The target is liver fatty acid-binding protein from pig (Sus scrofa): MNFSGKYQVQSQENFEAFMKAVGLPDELIQKGKDIKGTSEIVQNGKHFKLTITTGSKVVQNEFTLGEECEMETLTGEKVKTVVQLEGDNKLVTTFKGIKSVTELNGDIITSTMTLGDIVFKRISKRI

The starting antibody Fv, numbered sequentially along its heavy (H:) and light (L:) chains: VH: QVQLVQSGAEVKKPGASVKVSCKASGYTFTSYEMHWVRQAPGQGLEWMGYIYPGYDITKYNEKFRGKATMTSDTSASTAYMELSSLRSDDTAVYYCARLPGFFVSDAYWGQGTTVTVSS VL: DIVMTQSPSTLSASVGDRVTITCKASQDIYGPLAWYQQKPGKAPKLLISDVSSLQSGVPSRFSGSGSGTEFTLTISSLQPDDFATYFCQQSFAGTITFGQGTKLEIK

Predicted structure:
Amino acid sequence: MNFSGKYQVQSQENFEAFMKAVGLPDELIQKGKDIKGTSEIVQNGKHFKLTITTGSKVVQNEFTLGEECEMETLTGEKVKTVVQLEGDNKLVTTFKGIKSVTELNGDIITSTMTLGDIVFKRISKRI
Amino acid sequence: QVQLVQSGAEVKKPGASVKVSCKASGYTFTSYEMHWVRQAPGQGLEWMGYIYPGYDITKYNEKFRGKATMTSDTSASTAYMELSSLRSDDTAVYYCARLPGFFVSDAYWGQGTTVTVSS
Amino acid sequence: DIVMTQSPSTLSASVGDRVTITCKASQDIYGPLAWYQQKPGKAPKLLISDVSSLQSGVPSRFSGSGSGTEFTLTISSLQPDDFATYFCQQSFAGTITFGQGTKLEIK
Repeated sequence: MNFSGKYQVQSQENFEAFMKAVGLPDELIQKGKDIKGTSEIVQNGKHFKLTITTGSKVVQNEFTLGEECEMETLTGEKVKTVVQLEGDNKLVTTFKGIKSVTELNGDIITSTMTLGDIVFKRISKRI
Repeated sequence: QVQLVQSGAEVKKPGASVKVSCKASGYTFTSYEMHWVRQAPGQGLEWMGYIYPGYDITKYNEKFRGKATMTSDTSASTAYMELSSLRSDDTAVYYCARLPGFFVSDAYWGQGTTVTVSS
Repeated sequence: DIVMTQSPSTLSASVGDRVTITCKASQDIYGPLAWYQQKPGKAPKLLISDVSSLQSGVPSRFSGSGSGTEFTLTISSLQPDDFATYFCQQSFAGTITFGQGTKLEIK
């Protein structure tokens, strides 16, 4: 399965509740809740480069499956995690109690971030 | 080498105001919330609120809304907290701090500023 | 708002004792729980972040645990330097609440 492509966000669920739980200020939550961002994934074997564009903000991260990597958080802090491939279509990682699952089915990526009972879901389509 | 250096002790009369400063160094001032915490004599720690200098966003503990005003000067990497209409029960040590939260796992505290309110 | 109830308020103990301090949250806080040590006239010192993550330079006799609404700080073998006041801190949803503190005194 190859994740490479450009993706347009189609929908989000529980953005406000999730971002509030992780401490994003209310003003930033309101500013960001309706922005439909894009992402680009470049996959080469086990190596991934992710570019996420939300309005004027661009965040780029790189990782190799199974190896410790450093990823940029919402507040710009760099954190260490490990991304695994489950099956042939799921990228899975955990950081500070958040479980992140990115699943590719056809041209659709479903990203789910779970913190306890709070489930953020983002659906993006290959463009 | 993160460092938070606060202004010196203040003695004030009831009804006056006071403005405490907190100069930050050793990190990008605009990238973190700066919290204010008070500690009355012999008492515990009480969160007053924060300013997020990069976005000029403030959040107050409701107890201190209207009492405390938090501002910053990003060109000087300095946060300020002003208390108005001082009463004797405002006598406390006031700290500025970078506090741990969901994404932040370290803490740095200023040395504290003692504010004494007496007639 | 989230209330952190810390117990006991005062604890008397001897060097070498194992001591446990508890914080109870009024709701689930999902892990951003910290522990501080404070000595008279000094700013608080962070011992533990994220429930159980020991800060650099903090002795391994300090440990944190818990989940949901109950969290503990444990000192496995009390040393003279450990007599101080201890506070928990929660930071769920961008607000900060401290426990009222536990004064650990020499017996």

Every structure and effect on binding here is a model's prediction, with nothing measured in the lab.

## Mutant 1: L:A93G

L:A93 in CDR-L3 rests against target K20 and shares a backbone hydrogen bond with target A21. What happens when glycine removes its methyl group?

Prediction: Computed binding is about level, and the parent sequence stays. Glycine only grazes target K20, A21 and G23, so the lost packing and hydrogen bond seem to matter little.

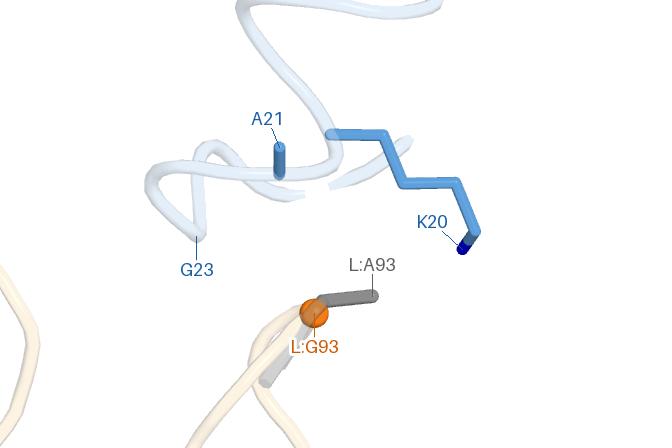
L:A93G beside target K20, A21 and G23, with the old residue gray, the new one orange and the target blue. Here and below, any dashes link polar atoms that lie close in one sampled model; a bond that most other predictions lack is treated as absent in the text.

## Mutant 2: H:Y55E

H:Y55 in CDR-H2 lies against target L28. How does a charged glutamate fare in place of this ring?

Prediction: No real change is expected, and the substitution is dropped. Glutamate leaves target L28 and just brushes K31, while H:Y52 loses target P25 and H:F103 loses target T73. The ring appears dispensable.

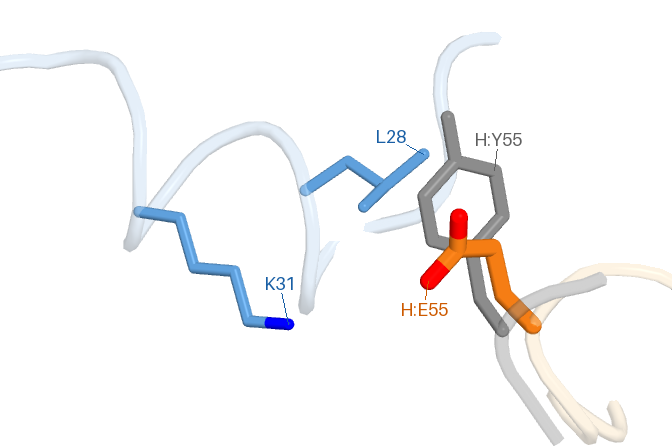
H:Y55E with target L28 and K31.

## Mutant 3: H:Y50W and L:D50Y

H:Y50 in CDR-H2 scarcely reaches target P25, while L:D50 in CDR-L2 forms a salt bridge with target K96. What do larger aromatics at both positions do?

Prediction: The pair underperforms in silico and is discarded. Tryptophan packs against target P25, and tyrosine contacts target K96 and hydrogen-bonds to its backbone. However, the salt bridge disappears, and H:I57 loses target P25 and L28. Either loss could outweigh the new contacts, and neither substitution can be blamed alone.

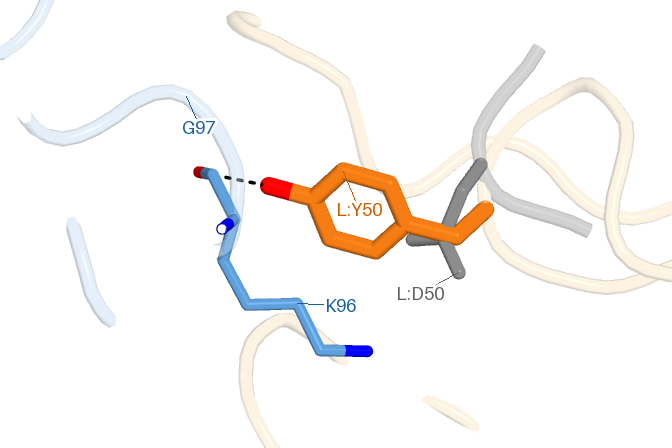
L:D50Y with target K96 and G97.

## Mutant 4: H:E33F

H:E33 in CDR-H1 makes only glancing contact with target G23 and P25. What follows from trading its carboxylate for a phenyl ring?

Prediction: Computed binding goes up, and this mutant becomes the parent sequence. Phenylalanine takes over from H:Y52 against target P25, and H:F103 gains a backbone hydrogen bond to target K96. Proline's nonpolar ring probably suits an aromatic face better than a charge that prefers water.

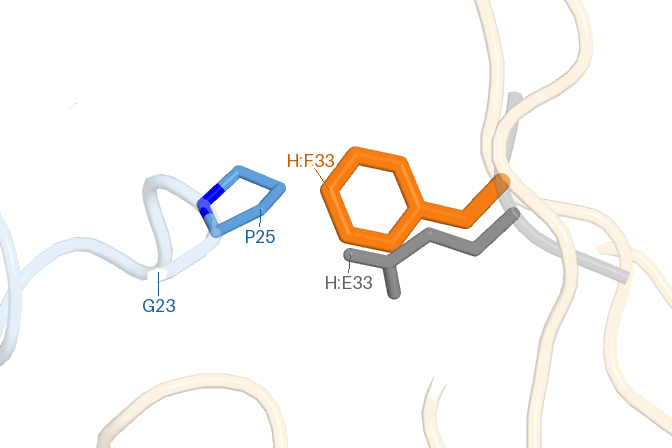
H:E33F with target G23 and P25.

## Mutant 5: H:V104I

H:V104 in CDR-H3 sits against target E77. Does an extra carbon matter?

Prediction: The effect is computed to be roughly neutral, so valine stays. Isoleucine meets the same residue, while H:F102 and H:F103 lose their backbone hydrogen bonds to target K96. More hydrocarbon probably has little to offer a charged neighbor.

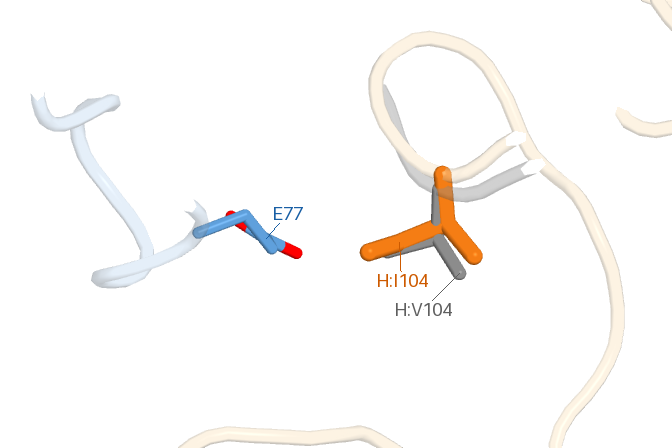
H:V104I with target E77.

## Mutant 6: H:G101V

H:G101 in CDR-H3 skims target K96. How does the loop respond to a stiffer, branched residue?

Prediction: The mutant roughly ties in silico and is set aside. Valine finds no lasting contact. Nearby, H:F103 trades target F95 for L74 and I98, and backbone hydrogen bonds to target K96 are lost, suggesting a rearrangement without net benefit.

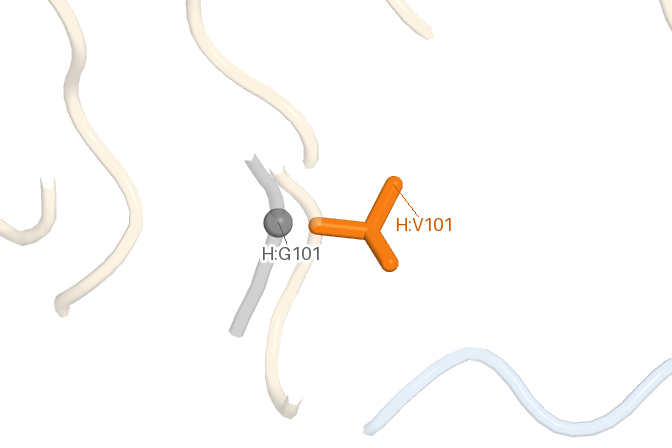
H:G101V, with no target residue close enough to draw.

## Mutant 7: L:A93F

L:A93 still leans on target K20. What if it carries a large ring?

Prediction: Computed binding hardly moves, and alanine remains. Phenylalanine contacts target K20 and A21, with a backbone hydrogen bond to the latter. Target E77 gains a hydrogen bond from H:Y32 but also the nearby negative charge of H:D106, so these changes may offset each other.

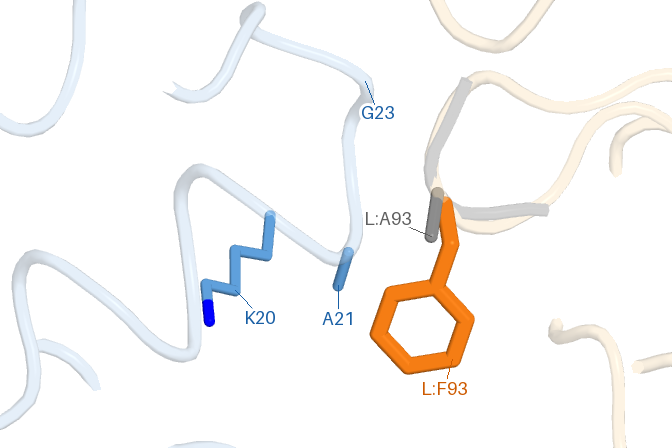
L:A93F with target K20, A21 and G23.

## Mutant 8: L:P32V

L:P32 in CDR-L1 has no consistent contact with the target. What does valine do here?

Prediction: There is a slight predicted gain, and the substitution joins the parent sequence. Valine makes no stable contact either, but L:Y30 gains a hydrogen bond to target D117. Removing proline's backbone constraint may let the loop place that tyrosine better.

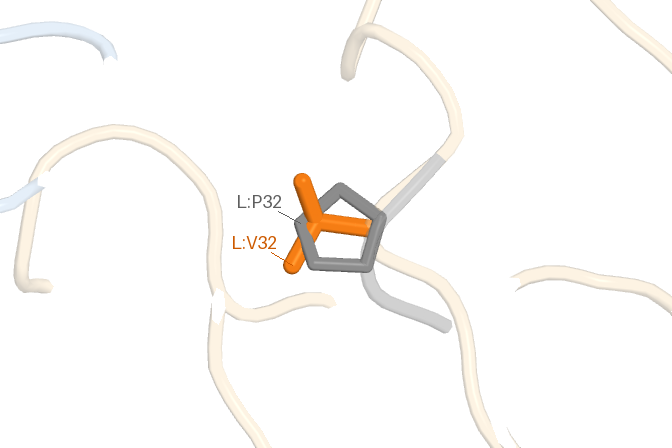
L:P32V, with no target residue near enough to show.

## Mutant 9: H:Y55L

The ring of H:Y55 meets target L28. How does an aliphatic side chain compare?

Prediction: Leucine is expected neither to help nor to hurt, and is not kept. It preserves the contact with target L28. Since glutamate is also tolerated, this position seems undemanding.

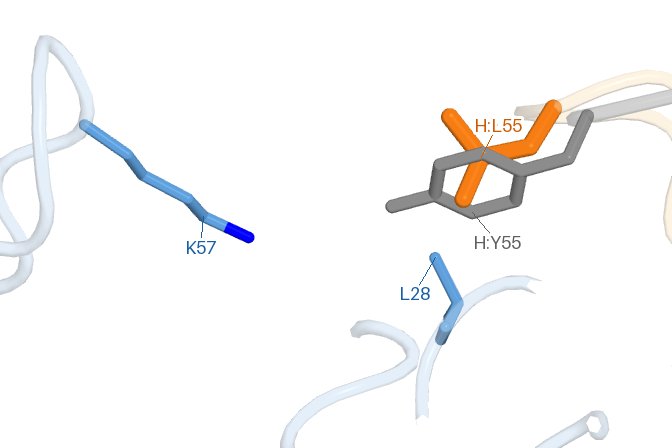
H:Y55L with target L28 and K57.

## Mutant 10: H:F102I

H:F102 in CDR-H3 nestles among target V22, K96, I98 and L115, with a backbone hydrogen bond to K96. What happens with the smaller isoleucine?

Prediction: Computed binding holds about steady, and the parent sequence is unchanged. Isoleucine keeps target V22, I98 and L115 but loses K96, as does H:S105. Other packing shifts, with H:F103 reaching target I98. This nonpolar patch apparently does not require a ring at H:102.

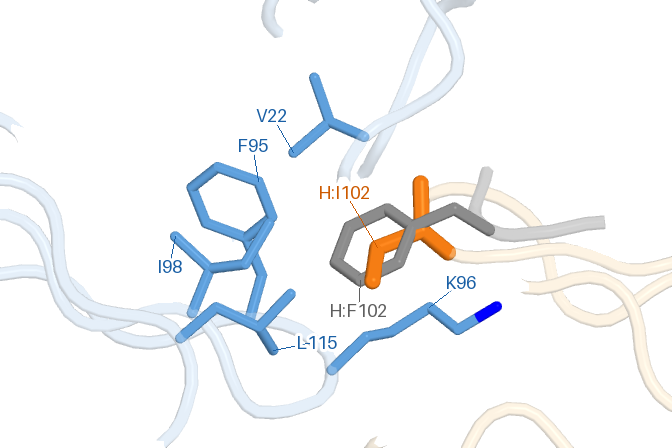
H:F102I with target V22, F95, K96, I98 and L115.

## Mutant 11: H:F33E

H:F33 rests on target P25. With L:V32 now in place, what does restoring glutamate do?

Prediction: The reversal is computed to be unfavorable, so phenylalanine stays. Glutamate again only skirts target G23 and P25, and L:Y30 loses target G116 and I118. A new salt bridge from H:K59 to target D26 does not compensate, which supports the value of a ring against the proline.

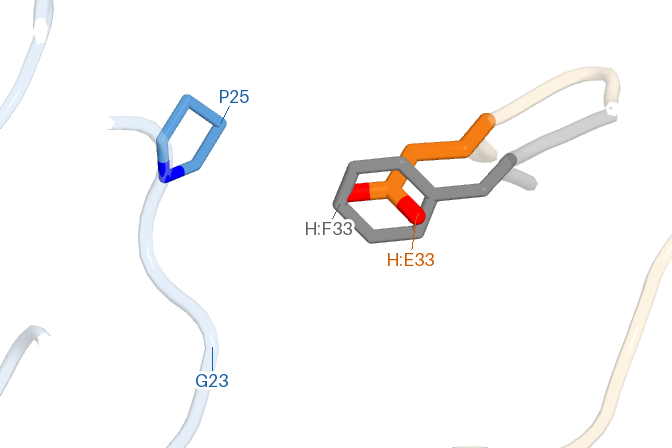
H:F33E with target G23 and P25.

## Mutant 12: H:F102R and L:A93M

H:F102 contacts target V22, K96, I98 and L115, and L:A93 contacts target K20. How do long, flexible arginine and methionine fare in their places?

Prediction: Together they outperform the parent sequence in silico, and both are carried forward. Arginine retains target V22, I98 and L115 and hydrogen-bonds to the K96 backbone, while methionine stays on target K20. H:F103 adds target E77 and K96, and H:Y52 adds target L28. Arginine's hydrocarbon stem plausibly supplies packing while its tip donates the hydrogen bond, but the credit belongs to the pair.

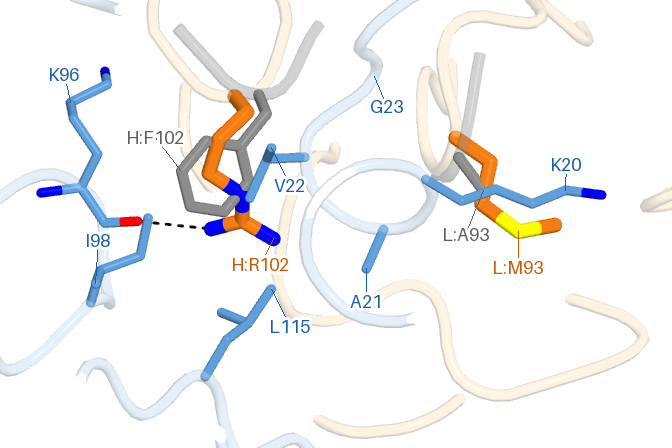
H:F102R and L:A93M with target residues including K20, V22, K96, I98 and L115.

## Mutant 13: L:M93Y

L:M93 lies along target K20. Does tyrosine change the picture?

Prediction: The two perform about equally in silico, and methionine is retained. Tyrosine adds target A21, while H:F103 loses its packing against target K96. As with glycine and phenylalanine, side-chain size here seems to count for little.

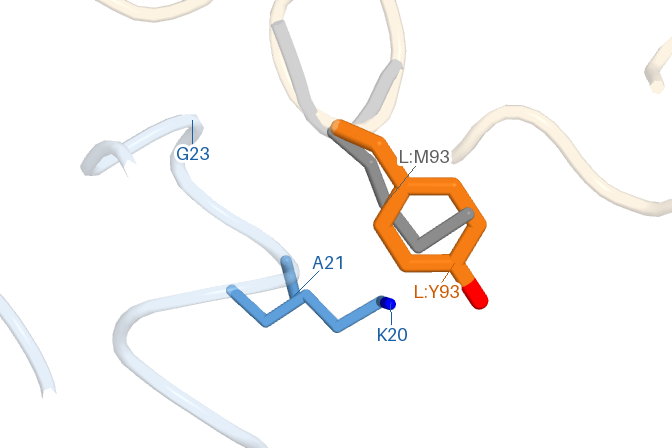
L:M93Y with target K20, A21 and G23.

## Mutant 14: H:F103D and H:V104R

H:F103 touches target V22, T73, E77, V79, F95, K96 and I98, and H:V104 touches E77. What comes of offering charged partners to target K96 and E77?

Prediction: The predicted loss is large, and the pair is rejected. The binder cannot be placed reliably, so its new contacts are unknown. Putting aspartate into a largely nonpolar site is a likely cause, though arginine may contribute.

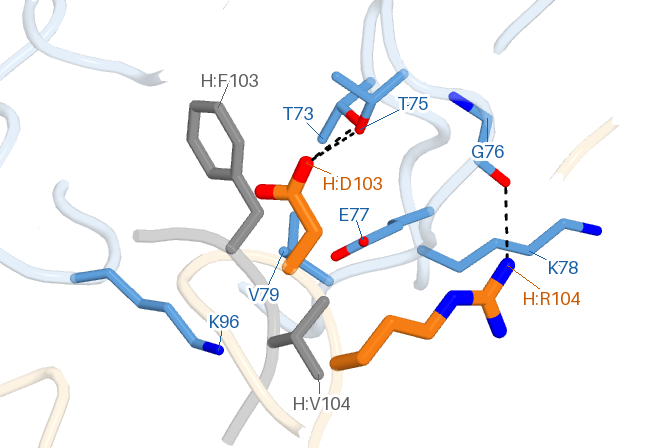
H:F103D and H:V104R with target residues including T73, E77, V79 and K96.

## Mutant 15: H:V104N

H:V104 abuts target E77. What does a neutral, polar amide do there?

Prediction: Computed binding is essentially unchanged, and valine is kept. Asparagine only brushes target E77 and K96, suggesting that valine's packing adds little. That points toward the loss of H:F103 as the previous mutant's problem, although H:V104R is never tested alone.

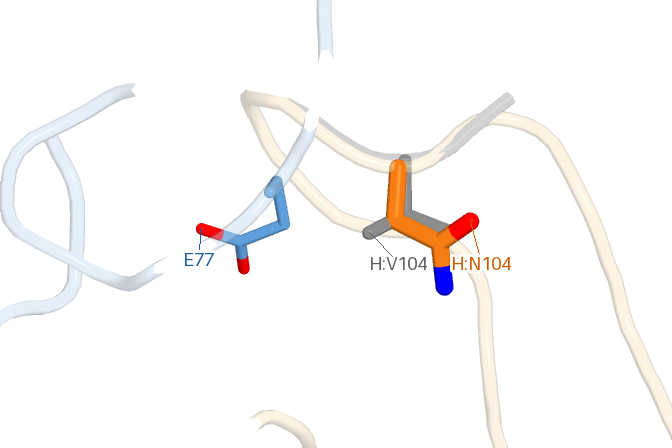
H:V104N with target E77.

## Mutant 16: H:I57E

H:I57 in CDR-H2 spans target P25, E27 and L28. How does this stretch receive a glutamate?

Prediction: Computed binding goes down, so isoleucine stays. Glutamate contacts target P25 and D26 and hydrogen-bonds to the backbone of D26 and E27, but its charge sits near that of D26. Both this position and H:Y52 lose target L28. Repulsion and lost nonpolar packing probably outweigh the new bonds, including a salt bridge from H:K59 to target D26.

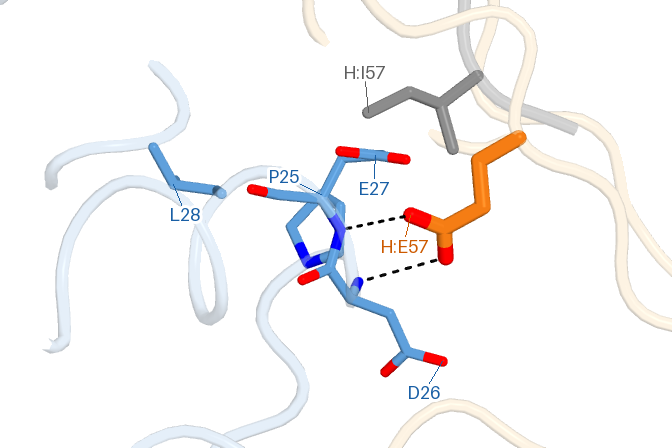
H:I57E with target P25, D26, E27 and L28.

## The resulting design

Mutant 12 is the best overall. It carries H:E33F, H:F102R, L:P32V and L:A93M, and far outperforms the starting Fv in silico.

Its sequence: VH: QVQLVQSGAEVKKPGASVKVSCKASGYTFTSYFMHWVRQAPGQGLEWMGYIYPGYDITKYNEKFRGKATMTSDTSASTAYMELSSLRSDDTAVYYCARLPGRFVSDAYWGQGTTVTVSS VL: DIVMTQSPSTLSASVGDRVTITCKASQDIYGVLAWYQQKPGKAPKLLISDVSSLQSGVPSRFSGSGSGTEFTLTISSLQPDDFATYFCQQSFMGTITFGQGTKLEIK

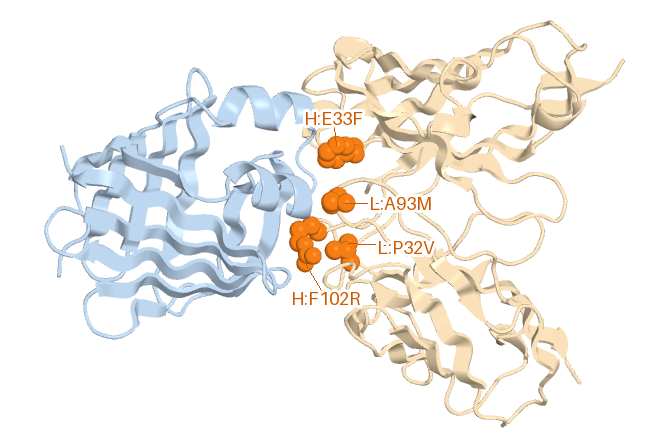
The final complex, with the target pale blue, the binder pale orange and side chains that differ from the start as orange spheres.

## What this target wants

The predictions favor an interface centered on CDR-H3, covering the nonpolar surface around target V22, F95, I98 and L115. Phenylalanine at H:103 reaches broadly across this region. H:102 suits a side chain with hydrocarbon to pack: phenylalanine and isoleucine are comparable, and arginine is favored when paired with L:M93. Target K96 takes polar partners, with hydrogen bonds from H:R102 and H:S105 and a salt bridge from L:D50.

Around that center, the predictions favor an aromatic at H:33 and a hydrophobic residue at H:57 against the stretch from target P25 to L28. Valine is slightly preferred to proline at L:32, perhaps through L:Y30. H:55, H:104 and L:93 tolerate varied single substitutions.

The changes expected to hurt are glutamate at H:33 or H:57, the aromatic pair that removes the L:D50 salt bridge and, most of all, the charged pair at H:103 and H:104. Added hydrogen bonds alone are a poor guide to computed binding, especially when they cost nonpolar packing or bring like charges together.